Client: The target is the transcriptional repressor NrdR from Thermosipho melanesiensis.

Target sequence: MRCPYCGYEETRVLDSRVDSSGMTVRRRRECVKCKGRFTTYERYEFGPVFVVKKDGKREKFDRAKILNGVMKACEKTNVTLEEIEKLVDDVVNDVQKSGNLEILTLEIGKLVMEKLKKLNGVAYVRFASVYKDFREIDQFLEVVEELKKEK

Starting binder: MLEIRVTKKPVGGRYRYTIEVKINESLRRILSLIDDDQTILLIILKMAVYQGLVDKEVFMNYESFDMYFKNGKLYLEVYMRIQ

Backbone model:
Amino acid sequence: MRCPYCGYEETRVLDSRVDSSGMTVRRRRECVKCKGRFTTYERYEFGPVFVVKKDGKREKFDRAKILNGVMKACEKTNVTLEEIEKLVDDVVNDVQKSGNLEILTLEIGKLVMEKLKKLNGVAYVRFASVYKDFREIDQFLEVVEELKKEK
Amino acid sequence: MLEIRVTKKPVGGRYRYTIEVKINESLRRILSLIDDDQTILLIILKMAVYQGLVDKEVFMNYESFDMYFKNGKLYLEVYMRIQ
């Protein structure tokens, strides 16, 4: 793998670790010429999946967009970045395991909500209110009551 | 519809939004099920924004808040920096 600092074509792996999700390999690398060190990540690559939006437009499924949405829902909570990354990896895995070439934005939101419900009740309520565009207090009550049933 | 009143006042380089909420049956049940003040704030701000009583920017960018009960009503004081 090419060094990102000096461009030399030969780098070596110093250390490899599987992350907490079990689905990403983190590798520490060193350039043999300049001795610069850097980290790389290896993840599964499946065939492309496209997200179909409400207006019918299609865009490529993007892990980063899911991650940003979940991070926003978890702001000012005690949810760790590691927990967020694991949740996102689980969502990405579920999408890719389905074998479908297309998925609705609605279906992605449902997967995220199912996992947030188990992770953090505050983040779940925040995400649900945006995702379903709550306009009435009774919609919030329904979500809160559903959350408490799992006790 | 949840009965909400909002007063906005400048306070020391910030705006203070005083949000007064009449507690109906649904809100009372929510308050009994949730102990987290930040979740209660999120719910009330979302409703206030939907009702056109506060700008969406307040929901997104508030600095801090206080919550208290007075005369059978719920009060939220939300602070936002004047740009």
């Amino acid at each position: 793998m090419r060094c990102p600092y000096c461009g030399y074509e030969e780098t070596r792996v110093l250390d490899s670790r599987v992350d907490s999700s079990g689905m990403t390999v983190r590798r520490r690398r060193e350039c043999v010429k300049c001795k610069g060190r850097f980290t790389t990540y290896e993840r599964y690559e499946f065939g492309p999946v496209f997200v179909v939006k409400k207006d019918g437009k299609r865009e490529k499924f993007d892990r980063a967009k899911i991650l940003n949405g979940v991070m926003k829902a978890c702001e000012k909570t005690n949810v760790t970045l590691e927990e967020i990354e694991k949740l996102v990896d689980d969502v990405v895995n579920d999408v890719q395991k389905s074998g479908n070439l297309e998925i609705l934005t609605l279906e992605i939101g449902k997967l995220v909500m199912e996992k947030l419900k188990k992770l953090n009740g505050v983040a779940y309520v925040r995400f649900a209110s945006v995702y379903k565009d709550f306009r009435e207090i009774d919609q919030f009550l329904e979500v809160v009551e559903e959350l408490k049933k799992e006790k | 519809m949840l009965e909400i009143r909002v007063t906005k006042k400048p306070v020391g380089g910030r705006y203070r939004y005083t949000i007064e909420v009449k507690i109906n049956e649904s809100l009372r049940r929510i308050l009994s099920l949730i102990d987290d003040d930040q979740t209660i704030l999120l719910i009330i701000l979302k409703m206030a924004v939907y009702q056109g009583l506060v700008d969406k920017e307040v929901f997104m960018n508030y600095e801090s808040f206080d919550m208290y009960f007075k005369n059978g009503k719920l009060y939220l004081e939300v602070y936002m920096r004047i740009q």

Consultant: Every structure and binding effect we discuss is a computational prediction, not a measurement.

Client: Does K46Y impair binding?

Consultant: No, it improves predicted binding and gives us a new template, the best design so far. On binder helix 2, Lys46 forms a salt bridge with target Asp133 and touches Phe140. Tyrosine gives up the bridge, but lies against target Ser129, Phe134 and Phe140 and hydrogen-bonds to the backbones of Ser129 and Phe134. A ring with a polar tip seems to suit this site.

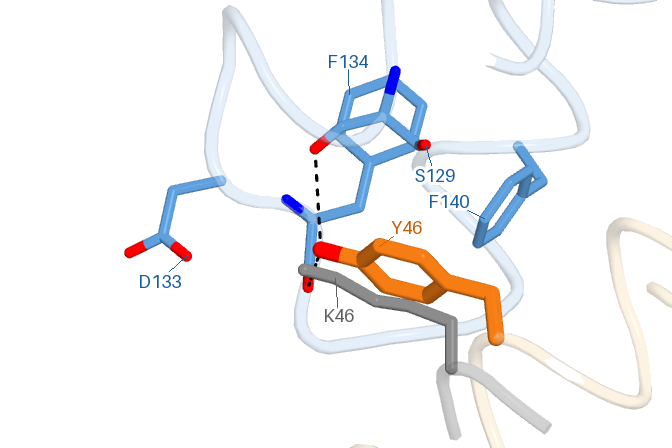
K46Y beside target Ser129, Asp133, Phe134 and Phe140, with the old side chain gray, the new one orange and target residues blue. These views use one predicted model apiece and draw its polar contacts as dashes; a bond that most other predictions lack is treated as absent in the text.

Client: Estimate whether Q51R improves, impairs or maintains binding.

Consultant: It likely impairs it, so the template stays. Neither side chain at this helix 2 position steadily touches the target. Binder Met47 shifts from target Arg135 to Ile137, but that doesn't clearly explain the loss.

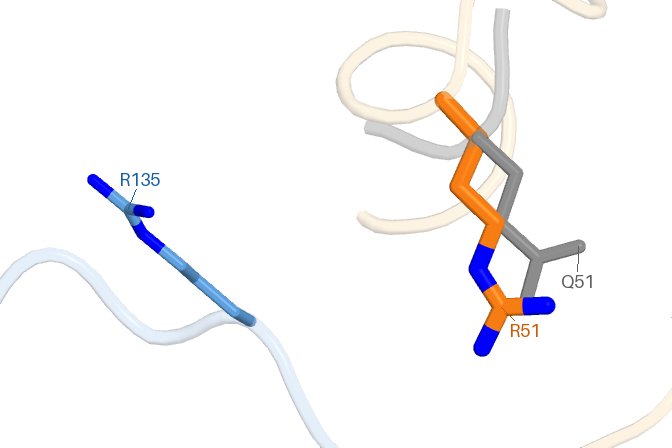
Q51R with target Arg135.

Client: Tighter or looser after I30L and Y46F?

Consultant: Much looser, by prediction, with no reliable bound arrangement. Binder Ile30, on helix 1, normally meets target Ile137, Phe140 and Leu141. Leucine branches differently, while phenylalanine removes Tyr46's hydrogen-bonding hydroxyl. Either mutation could be responsible.

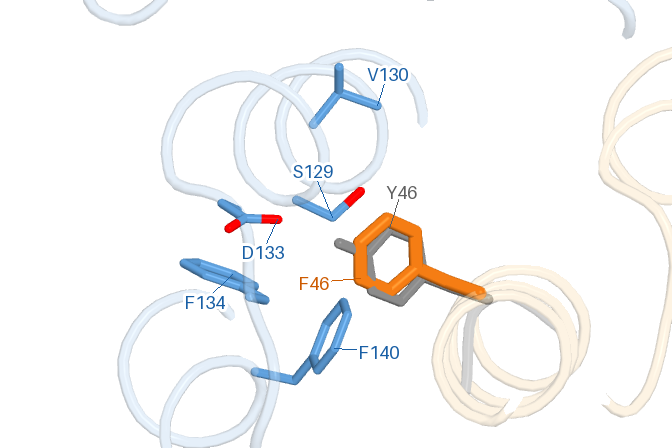
Y46F among target Ser129, Val130, Asp133, Phe134 and Phe140.

Client: Does K56R impair binding?

Consultant: No, predicted binding is about the same. Both residues are positive, and neither engages the target steadily from binder helix 3. The template keeps Lys56.

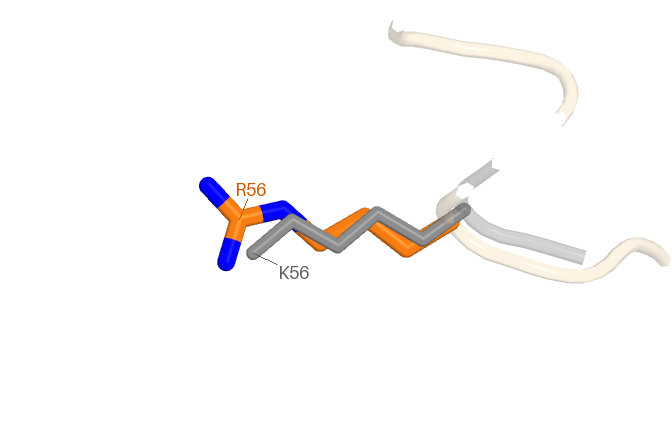
K56R, with no target residue close enough to draw.

Client: What is your estimate for K22P, T39Y and Y50R?

Consultant: They likely impair binding. On helix 2, Thr39 only grazes the target, whereas tyrosine reaches target Gly121, Val122, Val125, Val144 and Leu147. Binder Arg50 gains a salt bridge to target Asp133, but binder Ser26 loses its hydrogen bond to target Asp138. Pro22 makes no steady contact and might disturb binder strand 2. The added contacts bring no net benefit, and the cause is unresolved.

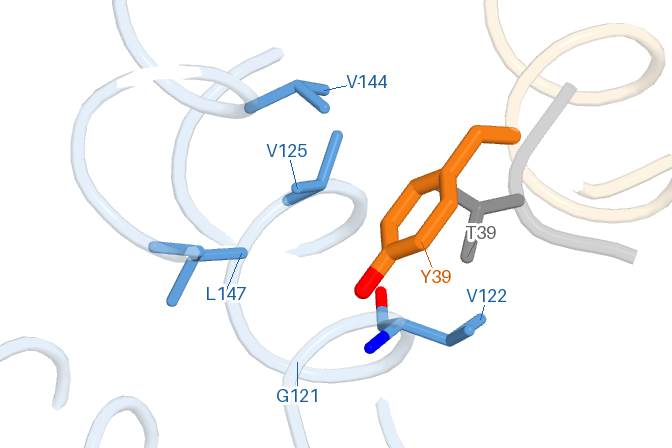
T39Y with target Gly121, Val122, Val125, Val144 and Leu147.

Client: Tighter or looser with I43L, Y46F and M60Q?

Consultant: Far looser is the prediction, and the binder cannot be placed with confidence. In the template, helix 2's Ile43 rests on target Val125 and Phe140, while helix 3's Met60 skims target Glu75 and Lys76. Both rounds containing Y46F fare badly, suggesting that the hydroxyl matters, though neither isolates it.

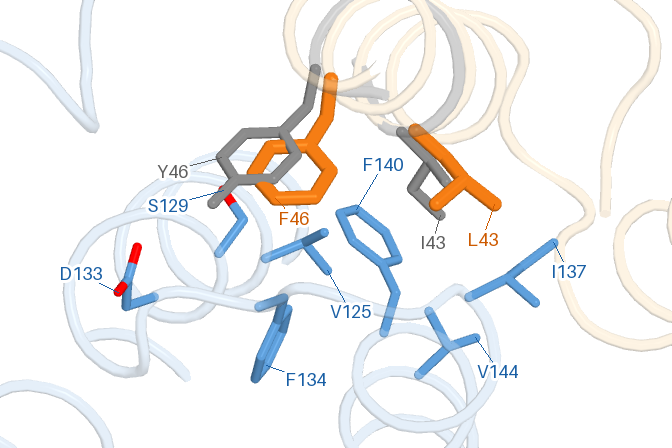
Y46F and I43L near target Val125, Ser129, Phe134 and Phe140.

Client: Do Y50R and E63D impair binding?

Consultant: No, modelled binding improves, and both join the template. Like tyrosine, binder Arg50 lies against target Arg135, but it adds a salt bridge to Asp133, which may outweigh having two positive charges close together. Position 63, on binder strand 3, has no steady contact either way. Arg50 is therefore the likelier contributor, though it is never tried alone.

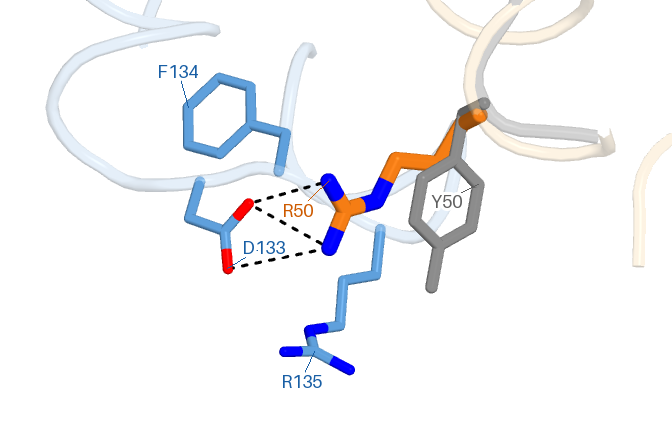
Y50R beside target Asp133, Phe134 and Arg135.

Client: Estimate the effect of S26Y with Y62D.

Consultant: Binding likely suffers greatly, with no dependable complex. Helix 1's Ser26 sits against target Asp138, where tyrosine may be too bulky. The binder's loop residue Tyr62 contacts target Lys76, also through a backbone hydrogen bond, and aspartate removes its ring.

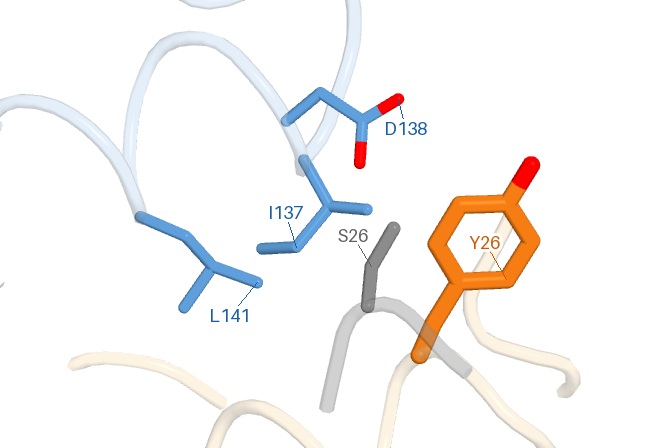
S26Y near target Ile137, Asp138 and Leu141.

Client: Tighter or looser after L33I, L42A and F59M?

Consultant: Tighter, as computed, and all three enter the template. On helix 1, Ile33 keeps leucine's contacts with target Val144 and Lys148 and adds Glu145. On helix 2, Ala42 only brushes target Val122 and Arg126, where leucine packed. On helix 3, Met59 drops phenylalanine's contact with target Arg126. With contact reduced at two positions, the gain has no obvious single explanation.

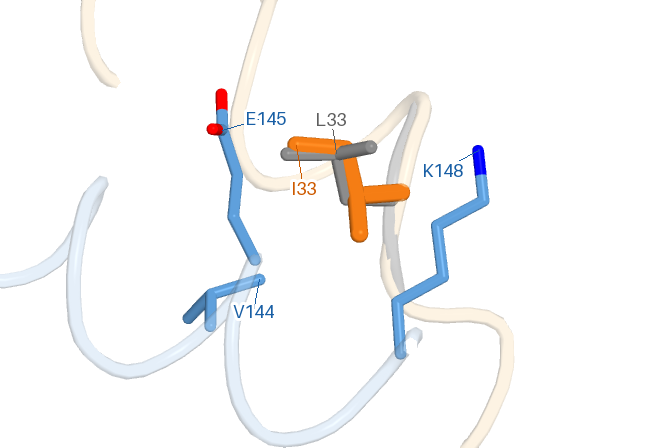
L33I with target Val144, Glu145 and Lys148.

Client: Do Y46I and Y62Q impair binding?

Consultant: Yes, severely in the prediction, which finds no trustworthy placement. Isoleucine lacks the reach and hydroxyl that Tyr46 uses around target Ser129 and Phe134, and glutamine replaces the ring beside target Lys76. Both losses may count.

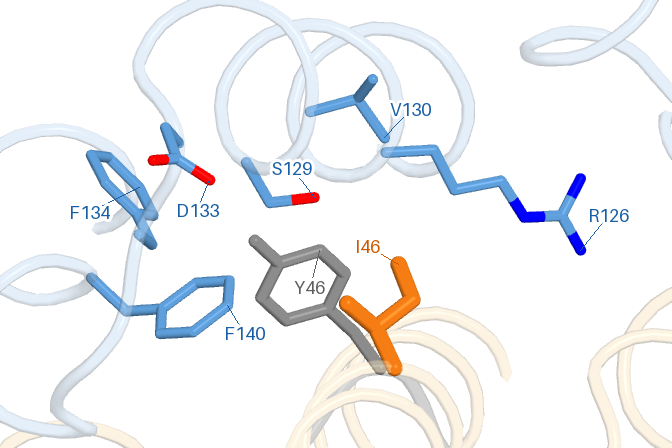
Y46I laid onto the template's pose, near target Ser129, Val130, Phe134 and Phe140.

Client: Would S26V improve, impair or maintain binding?

Consultant: It likely impairs it greatly, leaving no convincing complex. This lone mutation puts a branched, nonpolar side chain where serine meets target Asp138. The site appears to prefer something small and polar.

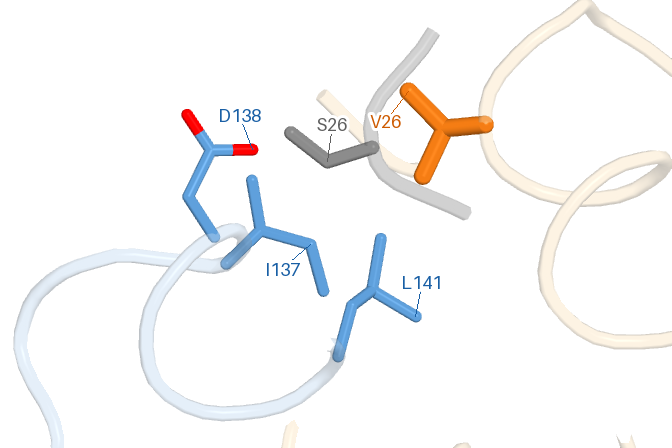
S26V beside target Ile137, Asp138 and Leu141.

Client: Tighter or looser with L2M, I43M and Y62D?

Consultant: Much looser, by prediction. In a binder loop, Met2 retains leucine's contact with target Ile137. Met43 keeps target Val125 and Phe140 and adds Val144, and Asp62 still touches target Lys76. However, binder positions 38 and 62 lose their hydrogen bonds to that lysine, while Met60 gains one. This rearrangement may contribute, but hardly explains so large a drop.

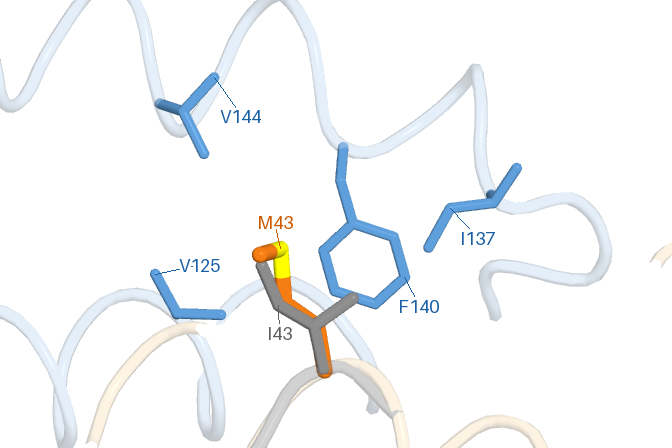
I43M among target Val125, Ile137, Phe140 and Val144.

Client: Do E25P, S26D and I30L impair binding?

Consultant: Yes, a large loss is expected, and the binding geometry is uncertain. Binder Glu25 has no steady contact, but proline could distort helix 1. Asp26 would put negative charge beside target Asp138, and Leu30 may fit target Ile137, Leu141 and Val144 less well than isoleucine does.

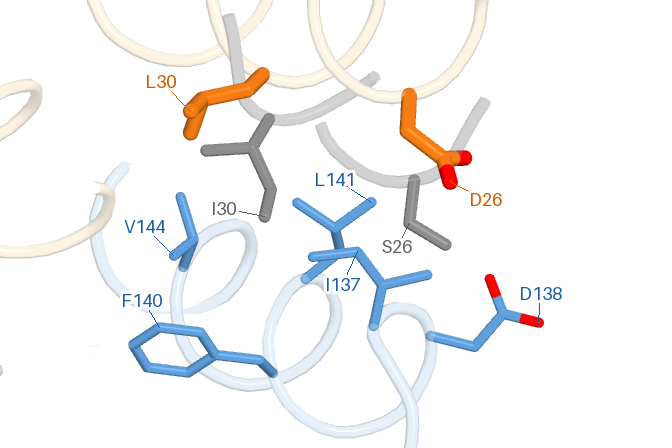
I30L and S26D near target Ile137, Asp138, Leu141 and Val144.

Client: Your estimate for A42L with R50M?

Consultant: Likely a large impairment. Restored binder Leu42 presses on target Val125 and Arg126, but Met50 loses the salt bridge to target Asp133 and scarcely reaches Phe134 and Arg135. That supports a role for Arg50's charge without separating the two mutations.

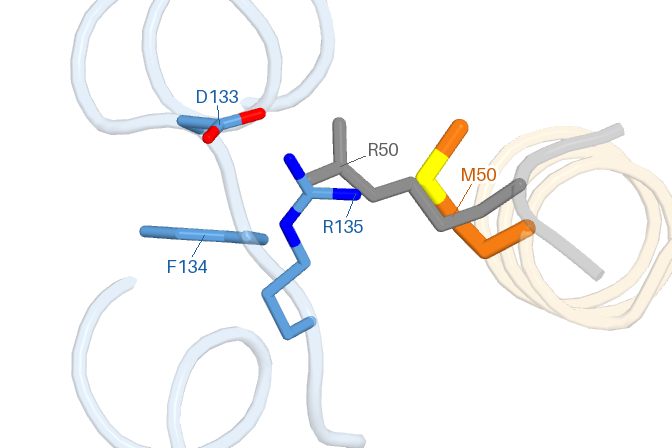
R50M with target Asp133, Phe134 and Arg135.

Client: Tighter or looser after I30F, Q38K and M60E?

Consultant: Far looser in the model, with no reliable docking. Phenylalanine may crowd Ile30's hydrophobic site. Helix 2's Gln38 hydrogen-bonds to the backbone of target Lys76, where another lysine could be repelled. Binder Glu60 would bring like charge near target Glu75.

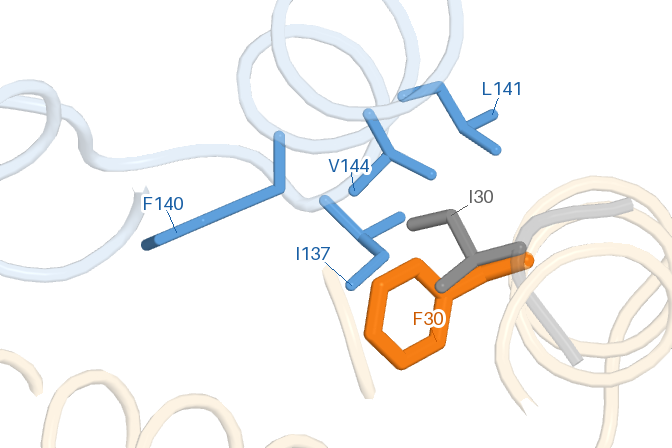
I30F among target Ile137, Phe140, Leu141 and Val144.

Client: Does Y46K impair binding?

Consultant: Yes, predicted binding falls sharply. Lysine still touches target Ser129 and Phe140, but loses the contacts with Val130 and Phe134 and the backbone hydrogen bonds. Its original salt bridge doesn't return. This reversal agrees with the first round in favoring tyrosine.

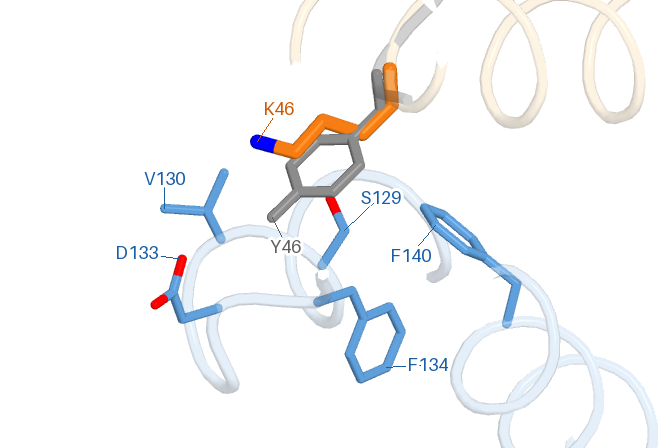
Y46K beside target Ser129, Val130, Asp133, Phe134 and Phe140.

Client: Estimate what S26R, I34M and I43F do.

Consultant: They likely weaken binding greatly, and no clear complex emerges. Arginine is far larger than the serine beside target Asp138, methionine replaces a loop isoleucine touching target Val144, and phenylalanine may overfill the space by target Val125 and Phe140. Crowding is plausible but unproven.

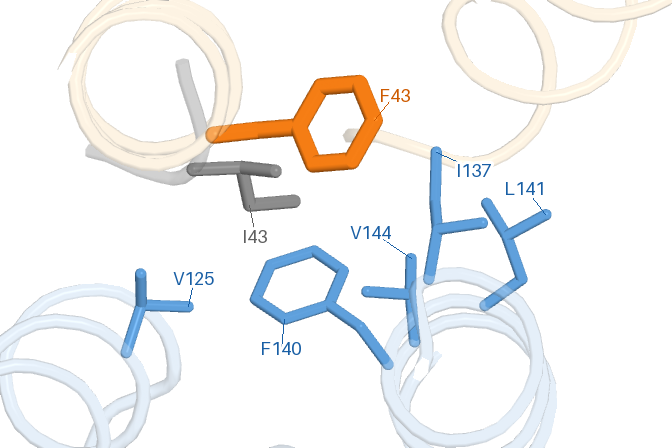
I43F near target Val125, Ile137, Phe140, Leu141 and Val144.

Client: Tighter or looser after M47K?

Consultant: Much looser, as predicted, with no secure placement. From helix 2, Met47 lies against target Glu136, Ile137 and Phe140. Burying a charge against those last two, both hydrophobic, is probably costly despite the nearby glutamate.

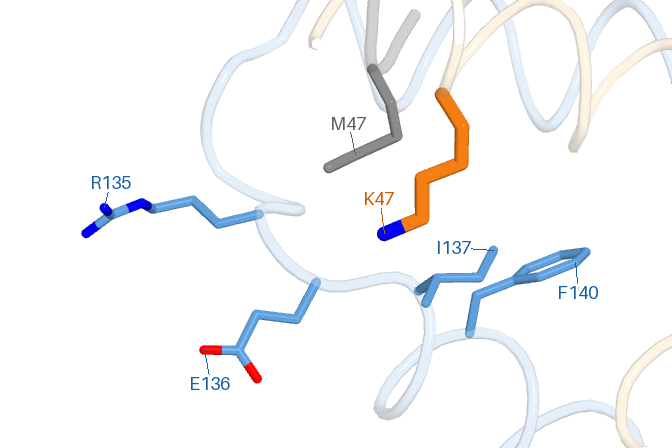
M47K with target Arg135, Glu136, Ile137 and Phe140.

Client: Do T39F, I43K and Y62Q impair binding?

Consultant: Yes, computed binding is far weaker, without a credible bound structure. Lys43 would put charge where isoleucine meets target Val125 and Phe140. Phe39 adds bulk by target Val125, and Gln62 removes the ring against target Lys76. Their effects can't be separated.

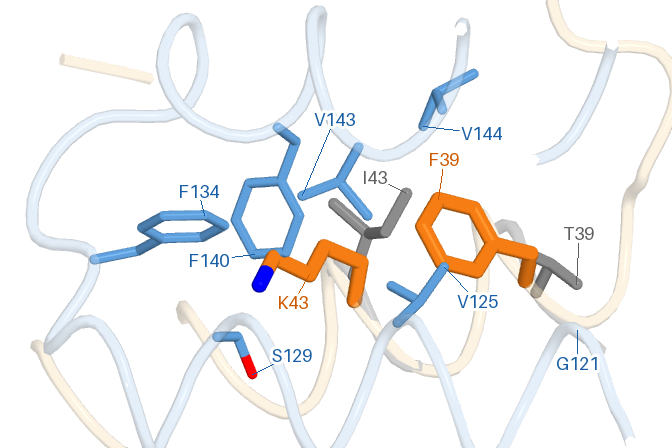
I43K and T39F laid onto the template's pose, near target Gly121, Val125, Phe140 and Val144.

Client: Which design is best overall?

Consultant: The template carrying L33I, L42A, K46Y, Y50R, F59M and E63D. It is predicted to bind far better than the starting design, with a confidently modelled interface.

Final sequence: MLEIRVTKKPVGGRYRYTIEVKINESLRRILSIIDDDQTILAIILYMAVRQGLVDKEVMMNYDSFDMYFKNGKLYLEVYMRIQ

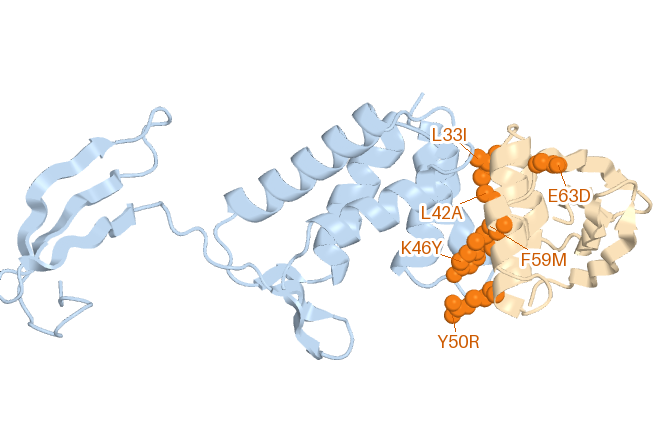
The final complex, with the target pale blue, the binder pale orange and side chains that differ from the start as orange spheres.

Client: What does this target want from a binder?

Consultant: The predictions favor hydrophobic side chains, binder Ile30, Ile33, Ile34, Ile43 and Met47, covering target Val125, Ile137, Phe140, Leu141 and Val144. The best-supported choice is binder Tyr46, which combines ring packing with hydrogen bonds to the target backbone.

Around that core, they favor a small, neutral Ser26 beside target Asp138 and probably Arg50 paired with target Asp133. Binder Gln38 and Tyr62 hold target Lys76, though neither is mutated alone. Binder Arg29 bridges to target Glu145 but is never varied.

Single mutations argue against lysine at binder positions 46 and 47, valine at 26 and arginine at 51. Combined mutations suggest, less firmly, avoiding other large or charged residues at 26, any reshaping of Ile30 or Ile43, and the loss of Tyr46's hydroxyl or Tyr62's ring.